Client: The target is the nucleoside-diphosphate-sugar epimerase from Actinomycetes, possibly one domain of it, and the binder is a nanobody.

Target sequence: MRIVGRGFIAGNLAGIAGRHPDAVVLAAGVSSTHVTDPAEFTREHDLLADVVRRCAEEDLRLVVLSSASHAMYGSTDVPATELDPVDPVSPYGRHKLALERRVAESGVPWLVLRLSHVVGAGQRPHQLLPAFVEQVRSGVVRLHRDTFRDLVDVRDVVSAVDGLLAAGVRDEVVNVASGTPYPVGAIAEGVRARMGLPARQEVVDATPVRTAVSTARLRAAVPGLAPLGGDAYLERLLDRYVRHYPAPVPTP
Starting nanobody, the first template: QVQLQESGGGLVQAGGSLRLSCAASGRTLKYYIFGWFRKAPGKEREFVAAINLGGDKTYYADSVKGRFAFSRDNAKNTVYLQMNSLKPEDTAVYYCVAMWGLGGGISRPENYDYWGQGTQVTVSS

Predicted starting complex, target first:
């Protein structure tokens, strides 16, 4: 497997790089839902065009990373499926949907992975868990009211990529998520408790955000995948990763 | 690219029925929302119906709700508009339309990326 990119997801895919020699994974894209710079979006589109051309020339499969976050699905009453219509309103969400369409219309064999909030080793400082670690060190954690995040272990994302490619899944959109929207207050308290530091939570008014994601397609395609989601899954994520986030880091 | 070809239009008396078909061609058509719009002389394009990616939800304009039924056959890459209890006001050119995965603004013609050439439906008194 060829990995295009050097970021968090790309680094964690390195362990399976010797597998799936007919596949390319584009893991060099926009990774923050807050990005609005058109140059960043244009750069990812141009990179996609180059990778598509190479896949066509070399008869390769193309894996593209998209989002299963609120930026794609909004807030949901029932778990969002890959066959539900989407109406992304942010520049980031519209960009990811445009990439999905472009790869689907490219003529190469494709796989789009809509990722929830991926956690693991090598996360950037602006991402949720490293940001909470820094806020706990400062003594105050700011939480958006009525806000939830579906957290998925990068190790399970890697296993999902490996399993989907081994199963020969192509020309599909697949949600890769834990399937559990965790309250940000529970995440932040779990971080604080593992650091053993005092910190208070400061609730900030915000538009409610809760995105439930269906993993039914992923589980059907990769039946050997370890169970995802629930409270025990969050506890394992926090036990595994909280101590690996460096301090001090520049805060966003 | 998606290509759309309508058929099944024609002349029918008021109270009658027609079934419109739209044959779609392209790759991975299951990720598209399909719809129908109509254009009558002297009127703007009007939303008629849409069907979700999986075919599990259908949407209708108030003027056709209860009379028209939209269905999708993914095995044949074809969508159908069953039009019952037709009225002279249903006289228009009917266009099959498609858009990639976008669920917002299903009634807005500018959101649809692909349009068929249209089929004439004429309902006489």
């Amino acid at each position: 497997m060829r990995i295009v990119g050097r970021g968090f997801i790309a680094g964690n895919l390195a362990g399976i790089a010797g597998r799936h020699p007919d596949a390319v994974v584009l893991a060099a894209g926009v990774s923050s839902t807050h990005v609005t710079d058109p140059a960043e979006f244009t750069r990812e589109h141009d990179l996609l065009a180059d990778v598509v051309r190479r896949c066509a020339e070399e008869d390769l499969r193309l894996v593209v990373l998209s989002s299963a976050s609120h930026a794609m699905y909004g807030s949901t009453d029932v778990p969002a499926t890959e066959l539900d219509p989407v109406d992304p309103v942010s520049p980031y969400g519209r960009h990811k949907l445009a990439l999905e369409r472009r790869v689907a219309e490219s003529g190469v064999p494709w796989l789009v992975l809509r990722l929830s909030h991926v956690v693991g080793a090598g996360q950037r400082p602006h991402q949720l868990l490293p940001a909470f670690v820094e806020q706990v060190r400062s003594g105050v954690v700011r939480l958006h009211r009525d806000t939830f995040r579906d957290l998925v272990d990068v190790r399970d994302v890697v296993s999902a990529v490996d399993g989907l490619l081994a199963a020969g899944v192509r020309d599909e959109v697949v949600n890769v998520a834990s399937g559990t929207p965790y309250p940000v207050g529970a995440i932040a308290e779990g971080v604080r408790a593992r650091m053993g530091l005092p910190a208070r939570q400061e609730v900030v008014d915000a538009t409610p955000v809760r995105t439930a994601v269906s993993t039914a397609r992923l589980r059907a395609a990769v039946p050997g995948l370890a169970p995802l989601g629930g409270d025990a899954y969050l506890e394992r994520l926090l036990d595994r990763y909280v101590r690996h986030y460096p301090a001090p880091v520049p805060t966003p | 690219q998606v290509q759309l070809q309508e058929s099944g239009g024609g002349l029918v008396q008021a109270g009658g029925s027609l079934r419109l078909s739209c044959a779609a061609s392209g790759r991975t058509l299951k990720y598209y929302i399909f719809g129908w719009f109509r254009k009558a002389p002297g009127k703007e394009r009007e939303f008629v119906a849409a069907i979700n990616l999986g075919g599990d939800k259908t949407y209708y304009a108030d003027s056709v709700k209860g009379r028209f039924a939209f269905s999708r056959d993914n095995a044949k890459n074809t969508v159908y508009l069953q039009m019952n209890s037709l009225k002279p006001e249903d006289t228009a050119v009917y266009y099959c339309v498609a858009m990639w995965g976008l669920g917002g603004g299903i009634s807005r013609p500018e959101n649809y990326d692909y349009w068929g050439q249209g089929t004439q439906v004429t309902v006489s008194s």

Residues are numbered sequentially along each chain. The structures, and the effect of every sequence change, are inferred from how a structure prediction model scores the interface; nothing here is measured.

Client: The first mutant carries K30E. In CDR1 of the template, Lys30 forms a salt bridge with the target's Glu172 and sits near the target's Arg217, a like charge. Does K30E make this nanobody a weaker binder of the target?

Consultant: Yes, weaker, by prediction. The model does not place Glu30 with any confidence, so its new contacts are unclear. The likely reason is charge: the swap gives up the salt bridge and puts a negative side chain near Glu172. Lys30 stays.

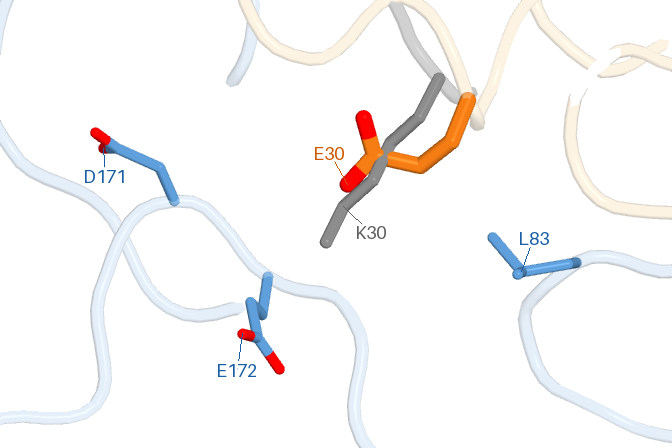
Close-up of K30E, with the old side chain in gray, the new one in orange and the target's Leu83, Asp171 and Glu172 in blue. Only one of the repeated predictions is pictured each time, with dashes for its possible hydrogen bonds; a bond that most other predictions lack is treated as absent in the text.

Client: Next is N52S, in CDR2. Asn52 packs against the target's Pro85. Gain, loss or no change from N52S?

Consultant: A predicted gain, so Ser52 enters the template. Ser52 itself only grazes Pro85. Elsewhere, the binder's Lys57 now packs on Pro85 and its Arg27 on the target's Gly107, while Leu53 lets go of the target's Leu83. The smaller side chain may let its neighbors settle better, but the contacts don't settle the matter.

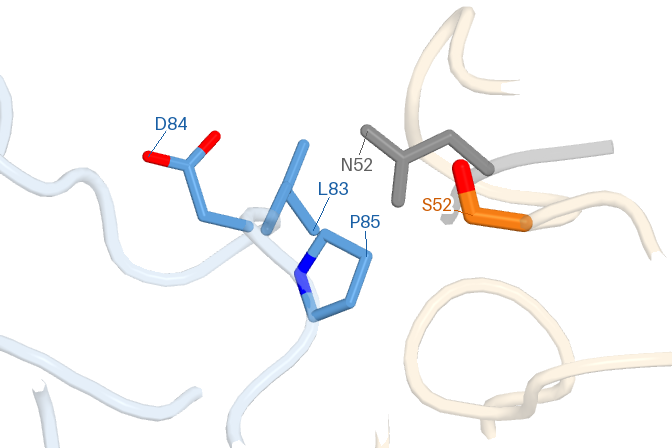
Close-up of N52S near the target's Leu83, Asp84 and Pro85.

Client: On that template, take I33A. Ile33, in CDR1, also packs on the target's Pro85. Is binding better after I33A, or not?

Consultant: Not. It's predicted to be worse. Ala33 has no lasting contact with the target. The binder's Leu53 regains Leu83, but Lys30 stops packing there. Probably the small alanine offers too little hydrophobic surface to replace isoleucine against Pro85. Ile33 stays.

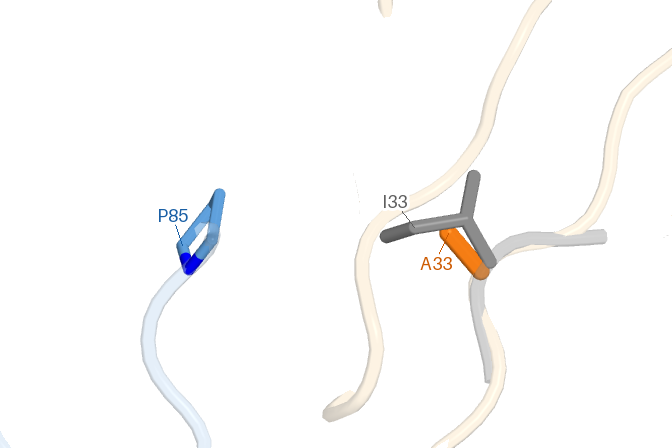
Close-up of I33A beside the target's Pro85.

Client: Now Tyr32, also in CDR1, which hydrogen-bonds to the target's Glu105. Say we engineer Y32Q into the binder. Gain, loss, or no real change in binding?

Consultant: Loss, and a large one in the model. Gln32 makes no stable contact with the target, so the bond to Glu105 is gone. Glutamine is polar but has no aromatic ring, and it seems unable to stand in for tyrosine. Two contacts made by other binder residues also go: Lys57 on Pro85, and the backbone hydrogen bond between Leu102 and the target's Val86. The template is unchanged.

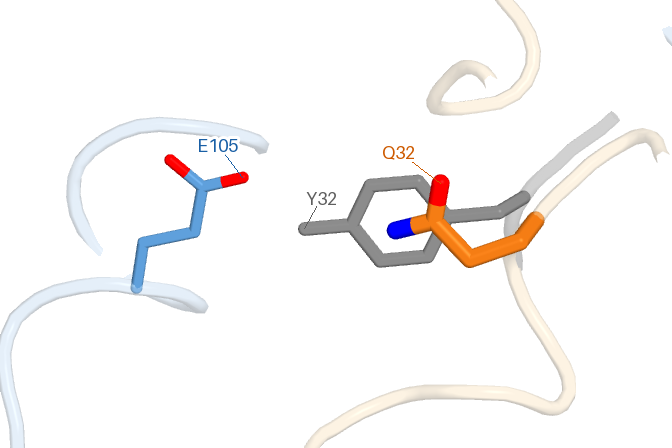
Close-up of Y32Q and the target's Glu105.

Client: G105T moves us to CDR3. Gly105 has only a marginal contact with the target's Asp87. Is G105T a gain-of-affinity substitution?

Consultant: No, it sharply reduces predicted affinity. Thr105 finds no firm contact of its own, and the mutant loses the same Lys57 and Leu102 contacts as Y32Q does. The added bulk may disturb the loop, though the contacts don't prove it. Gly105 stays.

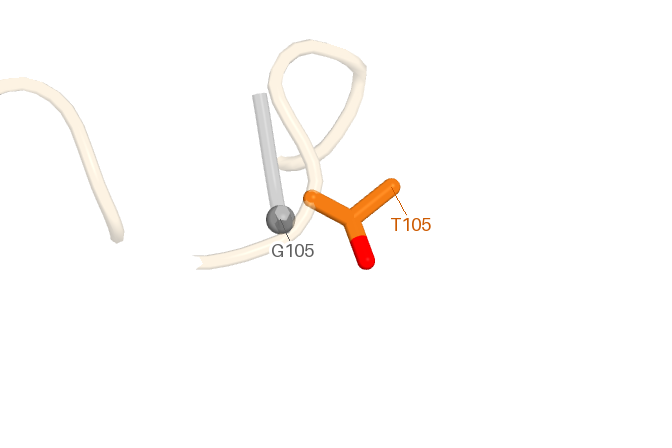
Close-up of G105T, where no target residue is close enough to be drawn.

Client: The next mutant has two swaps, Y32N and K57R. Tyr32 holds Glu105 by a hydrogen bond, and Lys57, in CDR2, packs on Pro85. Tighter or looser binding after the pair?

Consultant: Much looser, according to the prediction. Neither new side chain is placed confidently. K57R keeps the positive charge, and Y32Q alone is also predicted to be very damaging, so losing Tyr32 is the likelier cause. Still, nothing here tests K57R by itself. Both swaps are dropped.

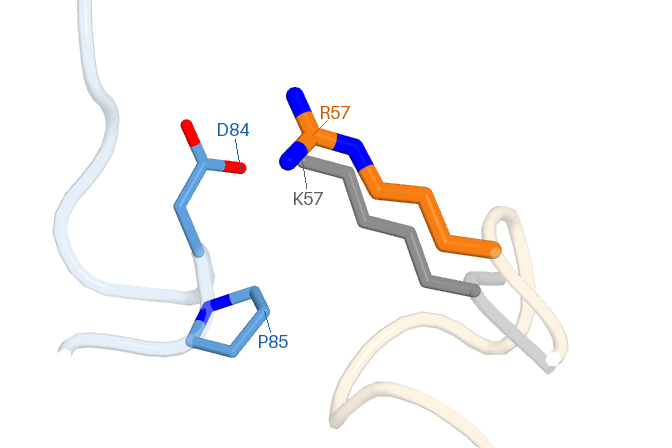
Close-up of K57R near the target's Asp84 and Pro85.

Client: Then Y31S. Tyr31, in CDR1, packs on the target's Leu83, Trp110, Glu172 and Val173, and its side chain hydrogen-bonds to Glu172, Arg217 and the backbone of Val173. Does Y31S make the nanobody a weaker binder?

Consultant: Yes, far weaker, as modelled. Ser31 has no confident placement. Serine keeps a hydroxyl but loses the large aromatic ring, which probably leaves much of that packing unfilled. Tyr31 stays.

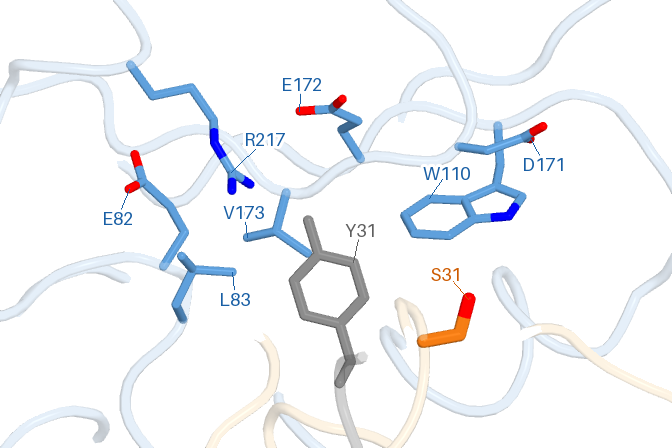
Close-up of Y31S among the target's Leu83, Trp110, Glu172, Val173 and Arg217.

Client: Another double mutant pairs Y31M with G101F. Tyr31 has the contacts just described; Gly101, in CDR3, lightly touches the target's Val86. Gain, loss or no change from the pair?

Consultant: Loss, again predicted to be large. The whole pose shifts. Phe101 packs on Trp110, and the binder's Lys57 forms a salt bridge with the target's Asp84, but Met31 has no reliable contact and Arg27 loses its salt bridge with the target's Asp171. Methionine is bulky yet lacks tyrosine's ring and hydroxyl, a plausible part of the problem. The two swaps can't be separated, and neither is kept.

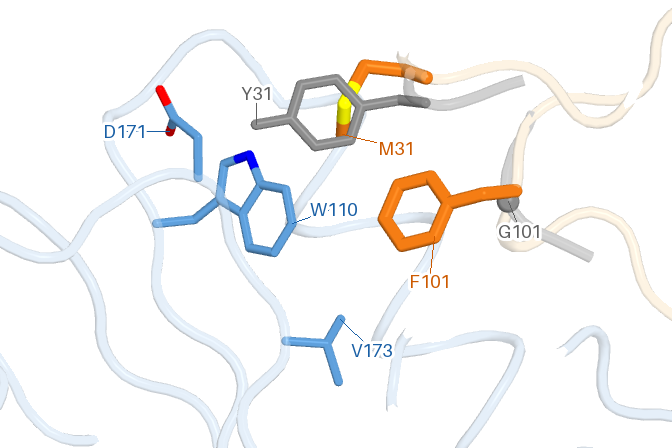
Close-up of Y31M and G101F near the target's Trp110, Asp171 and Val173, with the old binder laid onto the new pose.

Client: Two more together: K57E and G101N. Lys57 packs on Pro85, and Gly101 lightly touches Val86. Is binding better after these swaps, or not?

Consultant: Not better; it's predicted to be about the same. Glu57 has no settled contact. Asn101 gains a backbone-to-backbone hydrogen bond with Val86, while Leu102 loses its own. That exchange may help balance the result, but the pair hides what each swap does alone. The template keeps Lys57 and Gly101.

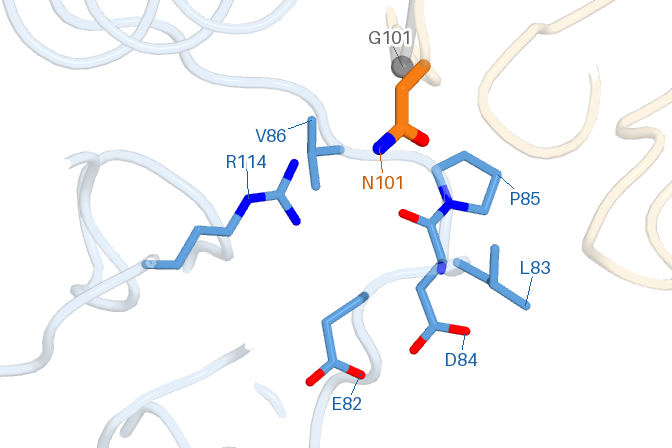
Close-up of G101N near the target's Leu83, Asp84, Pro85 and Val86.

Client: Back to Tyr31, with its broad packing and its hydrogen bonds to Glu172, Arg217 and the Val173 backbone. Say we engineer Y31N into the binder. Gain, loss, or no real change?

Consultant: Loss, and the model makes it a large one. Asn31 can't be placed with confidence. Asparagine is polar, but it's smaller and not aromatic, so it probably can't fill tyrosine's place. Tyr31 stays.

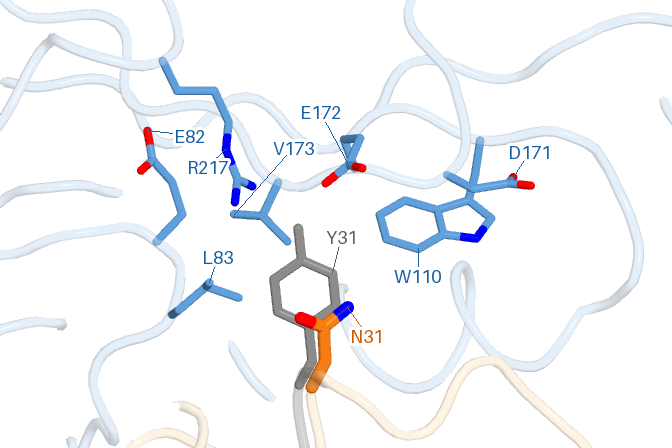
Close-up of Y31N near the target's Leu83, Trp110, Glu172, Val173 and Arg217, with the mutant laid onto the earlier design's pose.

Client: L102E is in CDR3. Leu102 shares a backbone-to-backbone hydrogen bond with the target's Val86. Is L102E a gain-of-affinity substitution?

Consultant: No, predicted affinity falls steeply. The position of Glu102 is uncertain, so its contacts can't be read. One likely problem is charge, since the swap brings a negative side chain toward the target's Asp87. Leu102 stays for now.

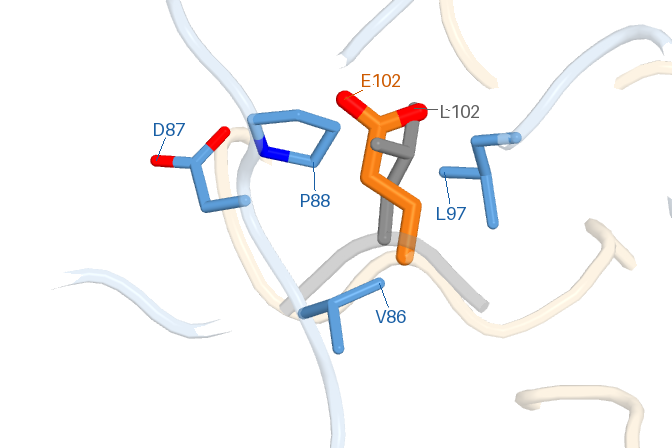
Close-up of L102E near the target's Val86, Asp87, Pro88 and Leu97.

Client: The same position gets a different residue in the double mutant L53G and L102R. Leu53, in CDR2, has no consistent target contact in the template, and Leu102 has its backbone bond to Val86. Tighter or looser binding after both?

Consultant: Tighter, by prediction, so both swaps join the template. Gly53 brushes Leu83. Arg102 loses the backbone bond but reaches lightly across the target's Pro85, Val86, Asp87, Arg94 and Leu97, and Ser52 now packs on Pro85. A positive charge near Asp87 probably suits this spot better than a negative one, but L53G may contribute too.

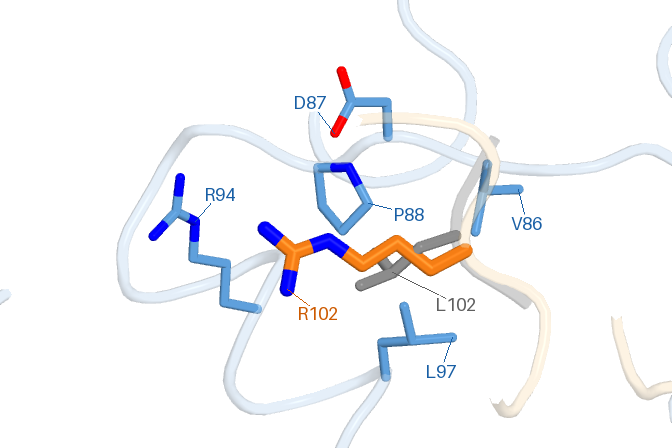
Close-up of L102R near the target's Val86, Asp87, Pro88, Arg94 and Leu97.

Client: Now W100T, also in CDR3. Trp100 packs on the target's Leu97, Glu100, Arg101, Ala104 and Trp110. Does W100T make this a weaker binder?

Consultant: Yes, much weaker in the prediction. Thr100 is not confidently placed. Threonine is far smaller and has no aromatic ring, so it likely can't cover the surface that tryptophan does. Trp100 stays.

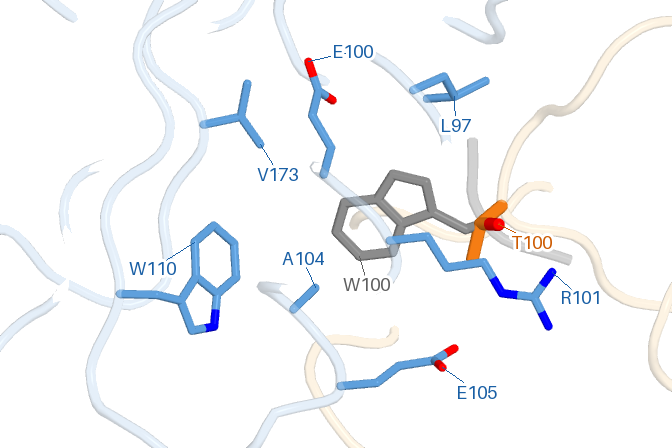
Close-up of W100T near the target's Leu97, Glu100, Arg101, Ala104 and Trp110.

Client: G103W is close by. Gly103 has a backbone-to-backbone hydrogen bond with Val86. Gain, loss or no change from G103W?

Consultant: A predicted gain, and Trp103 is carried forward. It keeps the backbone bond and adds packing on Pro85. Arg102 now packs on Asp87, Trp100 reaches Val173, and Gly54 gains a backbone-to-backbone bond with Leu83. In exchange, Ile33 leaves Pro85, Gly101 loses its bond to Val86, and Tyr114 loses one to Arg101. The large aromatic surface against proline is the likely benefit.

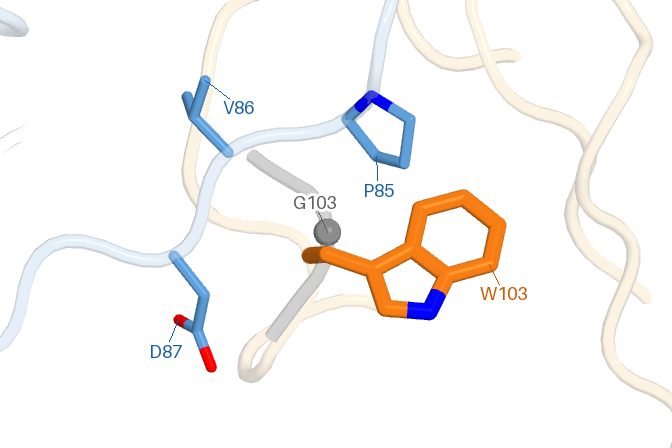
Close-up of G103W near the target's Pro85, Val86 and Asp87.

Client: On this template, D113N. Asp113, in CDR3, packs on the target's Arg101 and forms a salt bridge with it. Is binding better after D113N, or not?

Consultant: Not better; predicted binding is essentially unchanged. Asn113 still packs on Arg101 and replaces the salt bridge with a hydrogen bond, which may be enough to compensate. The template keeps Asp113.

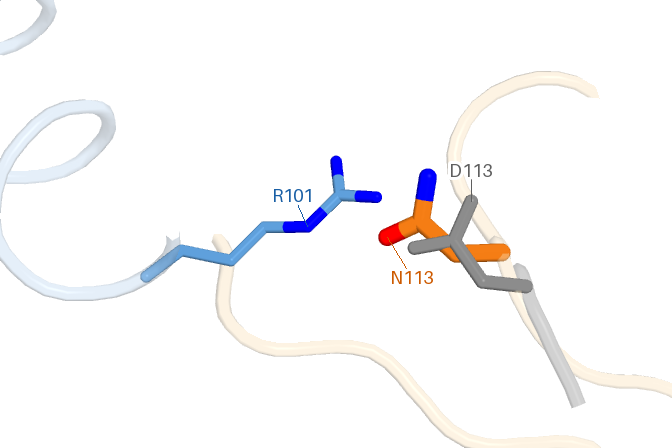
Close-up of D113N and the target's Arg101.

Client: Which design is the best overall, then?

Consultant: The template that carries N52S, L53G, L102R and G103W. It's predicted to bind far better than the starting nanobody.

Best design: QVQLQESGGGLVQAGGSLRLSCAASGRTLKYYIFGWFRKAPGKEREFVAAISGGGDKTYYADSVKGRFAFSRDNAKNTVYLQMNSLKPEDTAVYYCVAMWGRWGGISRPENYDYWGQGTQVTVSS

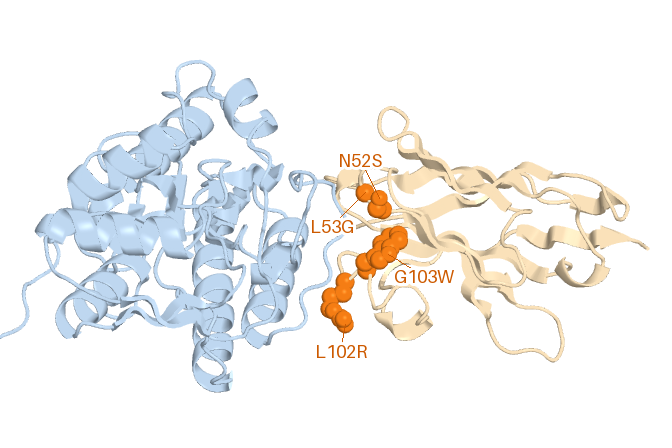
The whole complex, with the target in pale blue, the binder in pale orange and the side chains that differ from the start as orange spheres.

Client: So what does this target want from a binder?

Consultant: The predictions favor large aromatic residues at three positions. Tyr31 sits among Leu83, Trp110, Glu172 and Val173, and serine, asparagine and, in a double mutant, methionine all fare far worse there. Tyr32 bonds to Glu105, and neither glutamine nor, alongside K57R, asparagine replaces it. Trp100 covers the patch around Arg101 and Trp110, where threonine fails.

Charge matters at the edges. Position 30 favors a positive side chain facing Glu172. Position 102 does badly with glutamate near Asp87 and appears to welcome arginine, though that swap comes with L53G. Position 113 accepts either aspartate or asparagine against Arg101.

Pro85 favors hydrophobic cover. Trimming Ile33 to alanine costs binding in the earlier template, but Trp103 can take over that contact. Small serine does well at position 52, for reasons the contacts leave open. Avoid negative charge at 30 and 102, small replacements for the key aromatics, and added bulk at Gly105.